A tyrosine near the C-terminal end of the target stood out in this site, with framework and CDR3 side chains of the binder gathered around it. The target was the bacterial chromosome partitioning protein ParB, possibly a single domain of it, and the binder was a 120-residue nanobody. All structures and effects on binding described here came from computed predictions, not laboratory tests.

Target sequence: MRQQYHFRRDARGLLAWDVHRLVRLARELPVQRVPLSQIRELNEAYWFSDAHPTTQDIIDHMRLVQEADLAYPIILCPDGRVMDGMHRVSKAVLNGDADVAAVRLTSMPEPDYVNVEPDDLPYDDPENLT

Starting binder: QVQLVESGGGMVQPGGSLRLSCAASGFIFGLYKMSWVRRAPGKGPEWVSTISDDGSSTDYADSVKGRFTISRDNAKNTLYLQMNSLKPEDTALYYCAKKIEFKHELILYWGQGTQVTVSS

Numbering ran sequentially along each chain, not by an antibody scheme. Each candidate was made from the baseline, meaning the best design so far, and compared with it.

## Candidate 1: position 106

The change was Leu106→Ile in CDR3. The leucine had paired its backbone with target Tyr5 and packed against target Tyr5, Phe7 and Leu121.

With this change, the binder was predicted to rank far below the baseline. No reliable binding arrangement emerged. Isoleucine branches closer to the backbone, which may have disturbed the fit against the target's N-terminal strand.

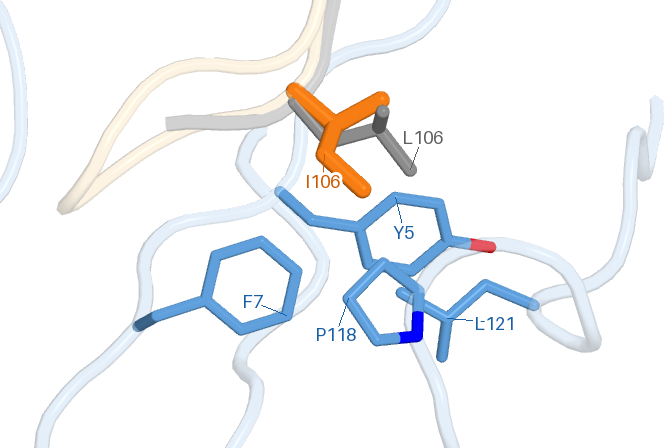
Leu106→Ile, with the old side chain gray, the new one orange, and target Tyr5, Phe7, Pro118 and Leu121 blue. Throughout, dashed lines are the polar contacts of just the one model drawn; some don't hold up in repeat predictions, and the text doesn't count them.

## Candidate 2: positions 28, 101, 103 and 108

Ile28→Thr in CDR1 came with Glu101→Arg, Lys103→Arg and Leu108→Ile in CDR3. Ile28 had no stable partner, and Glu101 lay by target Pro118 and Asp119. Lys103 touched the target's Ala45–Ser49 loop, and Leu108 touched target Gln3, Tyr5 and Tyr123.

The variant was modelled as roughly affinity-neutral and was not kept. Backbone hydrogen bonds survived, while contacts with target Phe48 and Tyr5 thinned. Binder Lys33 lost its salt bridge to target Asp119, but binder Lys99 gained a hydrogen bond to target Tyr123, so gains and losses may have cancelled.

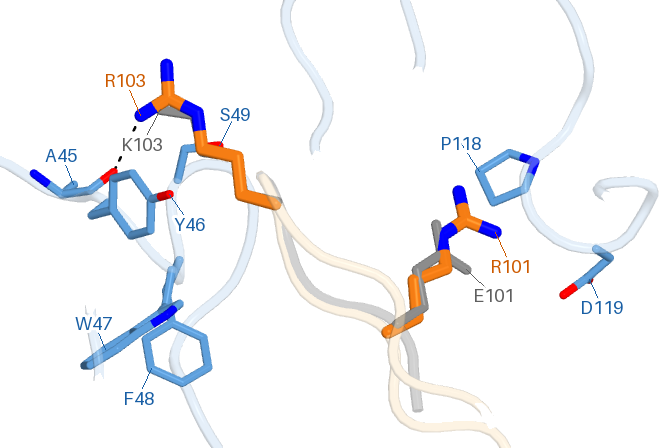
Lys103→Arg and Glu101→Arg with target Ala45–Ser49, Pro118 and Asp119.

## Candidate 3: position 102

Phe102→Arg replaced a CDR3 ring that rested on target Trp47, Phe48 and His61.

The change seemed to enhance predicted affinity, and this design became the baseline. Arginine kept those neighbours, hydrogen-bonded to His61 and formed salt bridges with target Asp57 and Asp60. Its long stem probably preserved the packing while its charged tip complemented the acidic helix.

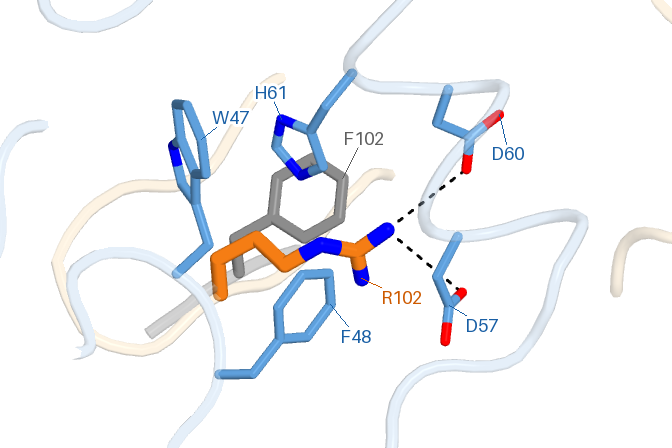
Phe102→Arg with target Trp47, Phe48, Asp57, Asp60 and His61.

## Candidate 4: positions 28, 105, 107 and 109

Ile28→Tyr accompanied the CDR3 changes Glu105→Val, Ile107→Ala and Tyr109→Phe. Ile28 had grazed target Gln56, and Glu105 had hydrogen-bonded to target Trp47. Ile107 touched target Arg2, Gln4 and Leu64, while Tyr109 lay against that same Arg2.

With these changes, the binder ranked far below the baseline in the predictions, and no dependable complex was found. Removing the glutamate's hydrogen bond and the isoleucine's bulk were plausible causes, though neither was isolated.

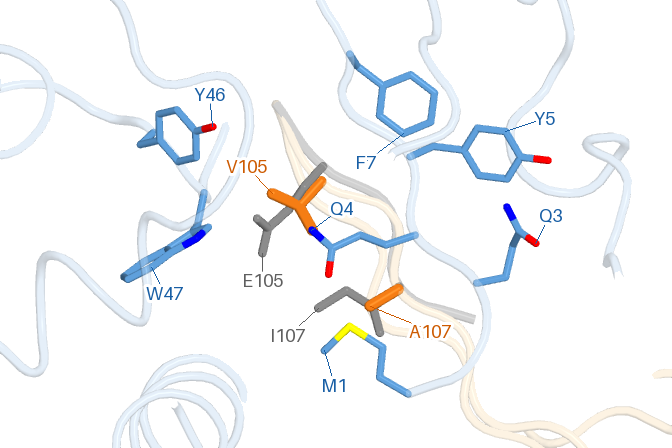
Glu105→Val and Ile107→Ala with target Gln4, Tyr46, Trp47 and nearby residues.

## Candidate 5: position 108

Leu108→Ile was tried alone, at a residue that touched target Gln3, Tyr5 and Tyr123.

In the computed complex this was an essentially affinity-neutral change, so the baseline stood. Isoleucine gave up Tyr5 but retained the other packing and the backbone bond to Gln3. The swap that had been so costly at position 106 was apparently tolerated here.

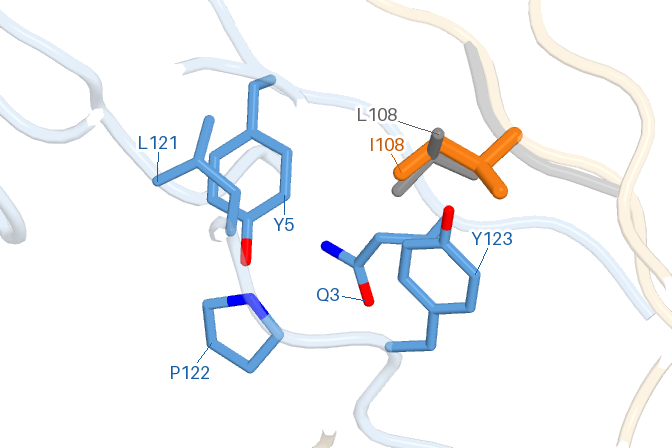
Leu108→Ile with target Gln3, Tyr5 and Tyr123.

## Candidate 6: position 28

Ile28→Thr altered a CDR1 residue that only brushed target Gln56.

It seemed to leave predicted affinity intact and was not carried forward. Threonine made no lasting contact, suggesting that this peripheral position contributed little.

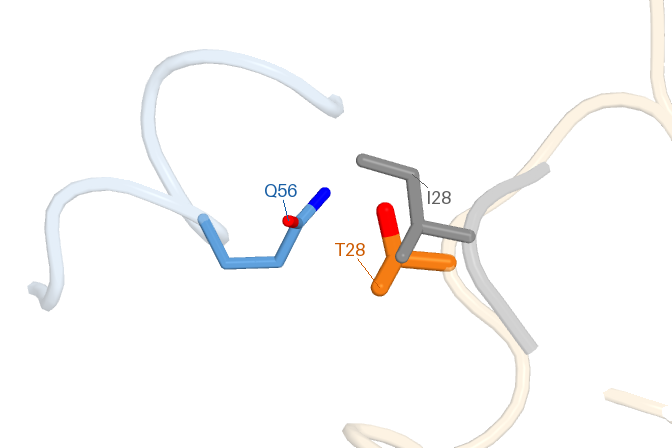
Ile28→Thr with target Gln56.

## Candidate 7: positions 28, 101, 108 and 109

Ile28→Thr and Leu108→Ile returned alongside Glu101→Ile and Tyr109→Phe. Ile28 had bordered target Gln56, and Leu108 target Gln3, Tyr5 and Tyr123. Glu101 touched target Pro118 near the likewise negative Asp119, and Tyr109 touched target Arg2.

With these changes, the binder was predicted to rank far above the baseline and replaced it. Ile101 packed against both Pro118 and Asp119, Phe109 also reached target Leu64, and binder Lys33 regained its salt bridge to Asp119. Since the changes at 28 and 108 had each been neutral, relief of charge repulsion at 101 or added packing at 109 offered likelier explanations.

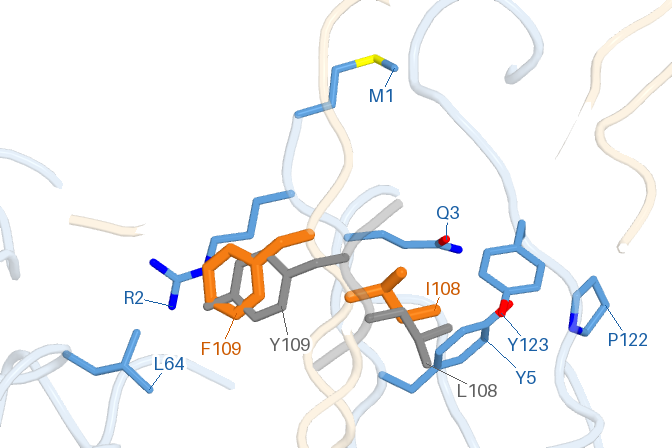
Leu108→Ile and Tyr109→Phe with target Arg2, Gln3, Tyr5, Leu64 and Tyr123.

## Candidate 8: positions 101, 102, 103 and 109

The changes were Ile101→Arg, Arg102→Tyr, Lys103→Arg and Phe109→Tyr. On the target, the old residues had respectively engaged Pro118 and Asp119, the acidic helix and nearby aromatics, the Trp47 loop, and Arg2 and Leu64.

The variant was modelled as affinity-reducing and was discarded. Tyr102 retained the aromatic contacts without the salt bridges, Arg101 no longer packed against target Asp119, and Tyr109 missed target Leu64. Any of these losses could have contributed.

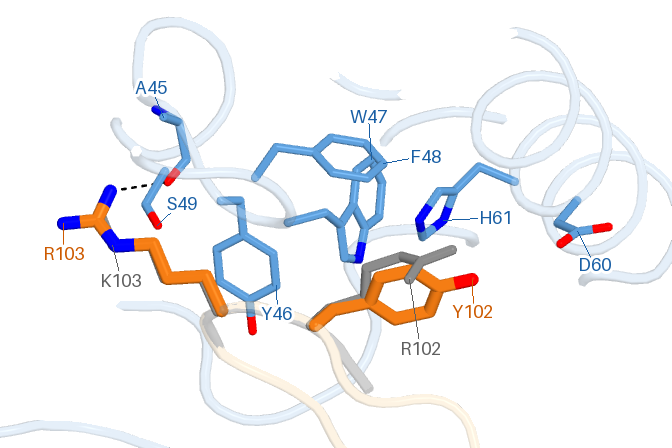
Lys103→Arg and Arg102→Tyr with target Ala45–Ser49, Asp60 and His61.

## Candidate 9: position 102

Arg102→Phe restored the starting residue where arginine had contacted target Trp47, Phe48, Asp57, Asp60 and His61.

The reversal seemed to diminish predicted affinity, so arginine stayed. Phenylalanine still met the aromatic residues but could form neither the salt bridges nor the hydrogen bond to His61. Together with candidate 3, this pointed to those polar interactions as arginine's advantage.

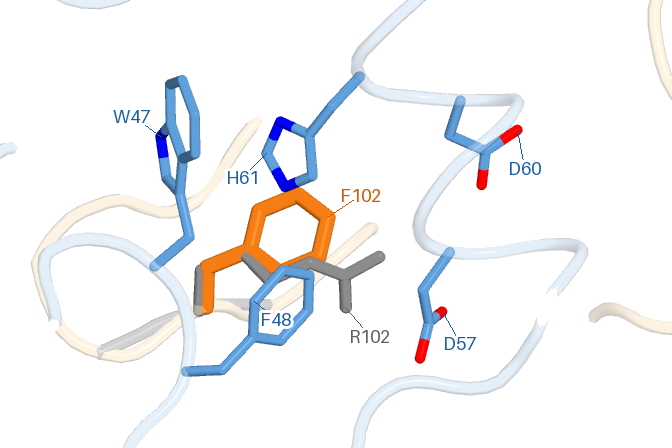
Arg102→Phe with target Trp47, Phe48, Asp57, Asp60 and His61.

## Candidate 10: position 32

Tyr32→Arg changed a CDR1 residue that leaned on target Gln56 and hydrogen-bonded to target Asp60.

With this change, the binder was expected to rank below the baseline. Arg32 formed salt bridges with target Asp57 and Asp60 but lost the Gln56 packing. Binder Arg102 already paired with both acids, so a second positive charge may have added too little to make up for the ring.

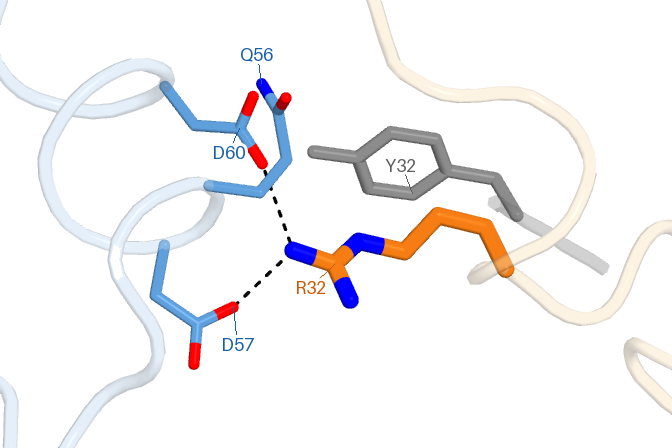
Tyr32→Arg with target Gln56, Asp57 and Asp60.

## Candidate 11: positions 31, 102, 104 and 108

Leu31→Phe in CDR1 joined Arg102→Phe, His104→Asn and Ile108→Leu in CDR3. Leu31 had touched target Gln56, Arg102 the acidic helix, His104 target His6, Phe7 and Tyr46, and Ile108 target Gln3 and Tyr123.

The combination was computed to be strongly affinity-reducing. Position 102 lost its salt bridges, and Asn104 lacked histidine's side-chain hydrogen bond to the Phe7 backbone. Arg102→Phe had been harmful alone and probably explained part of the fall, while the other changes' shares remained unresolved.

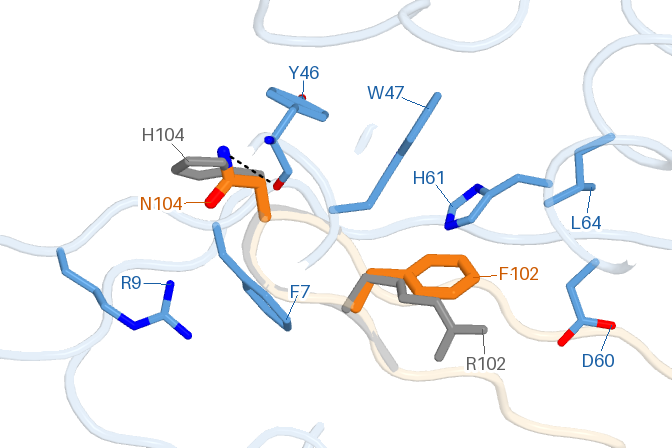
His104→Asn and Arg102→Phe with target Phe7, Tyr46, Trp47, Asp60 and His61.

## Candidate 12: position 101

Ile101→Glu put the starting residue back where isoleucine lay against target Pro118 and Asp119.

It seemed to diminish predicted affinity sharply, and isoleucine was retained. Glutamate still touched Pro118 but placed a negative charge beside Asp119, whose salt bridge with binder Lys33 disappeared. This supported a large role for position 101 in candidate 7. Repulsion may not have been the whole story, since arginine also removed it yet brought no gain, albeit only in combinations. Nonpolar packing probably helped too.

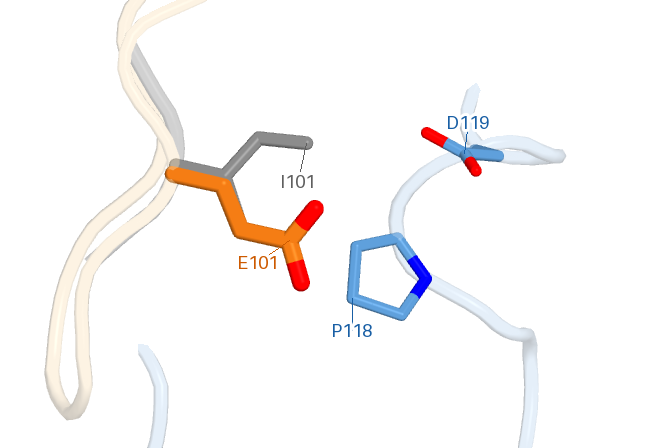
Ile101→Glu with target Pro118 and Asp119.

## Candidate 13: positions 35, 105, 108 and 109

Ser35→Arg in CDR1 came with Glu105→Asp, Ile108→Ala and Phe109→His. Ser35 had skimmed target Tyr123, and Glu105 had both bonded to and packed against target Trp47. Ile108 touched target Gln3 and Tyr123, and Phe109 target Arg2 and Leu64.

With these changes, the binder fell far below the baseline in predicted rank. Arg35 took over from binder Lys33 in pairing with target Asp119. Asp105, Ala108 and His109 lost packing against target Trp47, Gln3 and Leu64 respectively, so the smaller side chains may together have loosened the interface.

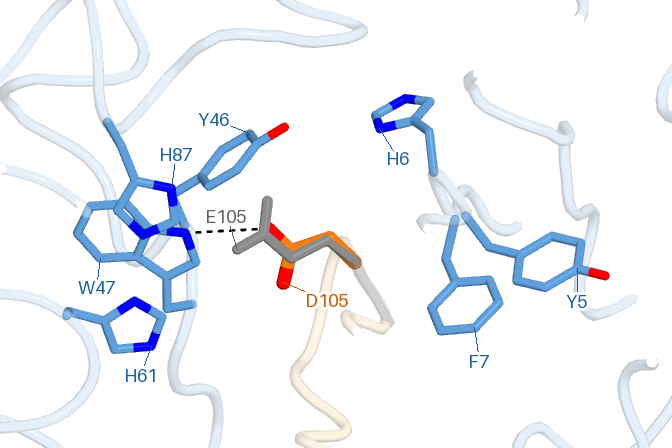
Glu105→Asp with target Tyr46, Trp47, His61 and nearby residues.

## Candidate 14: position 107

Ile107→Thr altered a CDR3 side chain lying against target Arg2 and Gln4.

In the modelled complex this was an affinity-reducing change, and it was dropped. Threonine kept both neighbours and added a hydrogen bond to Gln4. That bond probably failed to repay the loss of hydrophobic bulk and the cost of stripping water from a hydroxyl.

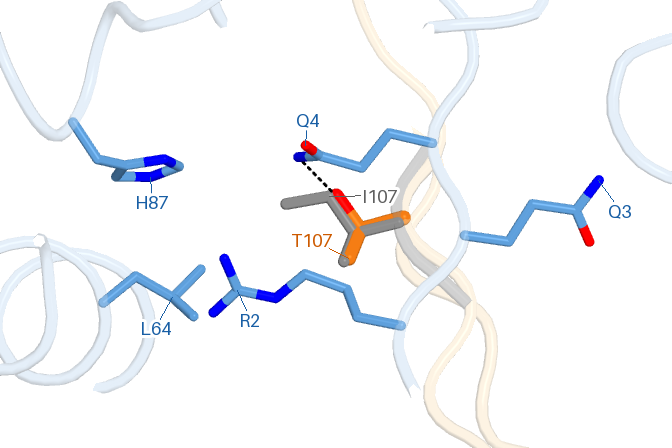
Ile107→Thr with target Arg2, Gln4 and Leu64.

## Candidate 15: position 97

Ala97→Val enlarged a residue at the base of CDR3 that made only glancing contact with target Tyr123.

The change seemed to enhance predicted affinity and was kept. Valine also scarcely reached Tyr123, and binder Ile107 lost its contact with target Arg2, so the contacts did not explain the gain.

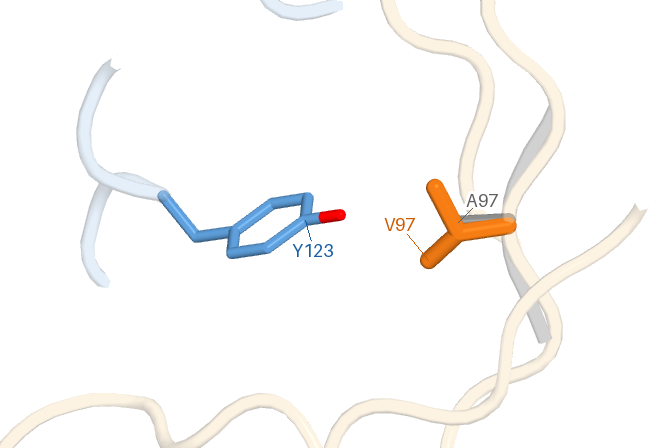
Ala97→Val with target Tyr123.

## The resulting design

Candidate 15 was the best overall and was predicted to bind far better than the start. It carried Ile28→Thr, Ala97→Val, Glu101→Ile, Phe102→Arg, Leu108→Ile and Tyr109→Phe.

Final binder: QVQLVESGGGMVQPGGSLRLSCAASGFTFGLYKMSWVRRAPGKGPEWVSTISDDGSSTDYADSVKGRFTISRDNAKNTLYLQMNSLKPEDTALYYCVKKIIRKHELIIFWGQGTQVTVSS

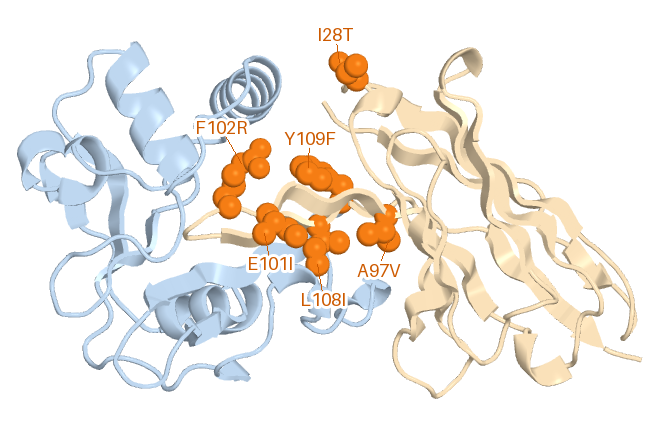
The whole final complex, with the target pale blue, the binder pale orange and side chains differing from the start as orange spheres.

The predictions favored a binder whose residues 104, 106, 108 and 110 paired backbone to backbone with the target's N-terminal strand, while framework Val37, Pro45 and Trp110 surrounded target Tyr123. The clearest side-chain preferences were leucine at 106, nonpolar isoleucine at 101, and arginine at 102, where it spanned the target's aromatic patch and acidic helix. Tyrosine at 32, valine at 97 and isoleucine at 107 each beat the alternative compared singly. Support for His104, Glu105 and Phe109 came only from combined changes, while position 108 accepted leucine or isoleucine, and position 28 isoleucine or threonine.

The predictions disfavored a negative charge beside target Asp119, isoleucine's early branch at 106, a second arginine at the target's Asp57 and Asp60 pair, and a smaller, polar side chain at 107, even when the newcomer added a hydrogen bond or salt bridge.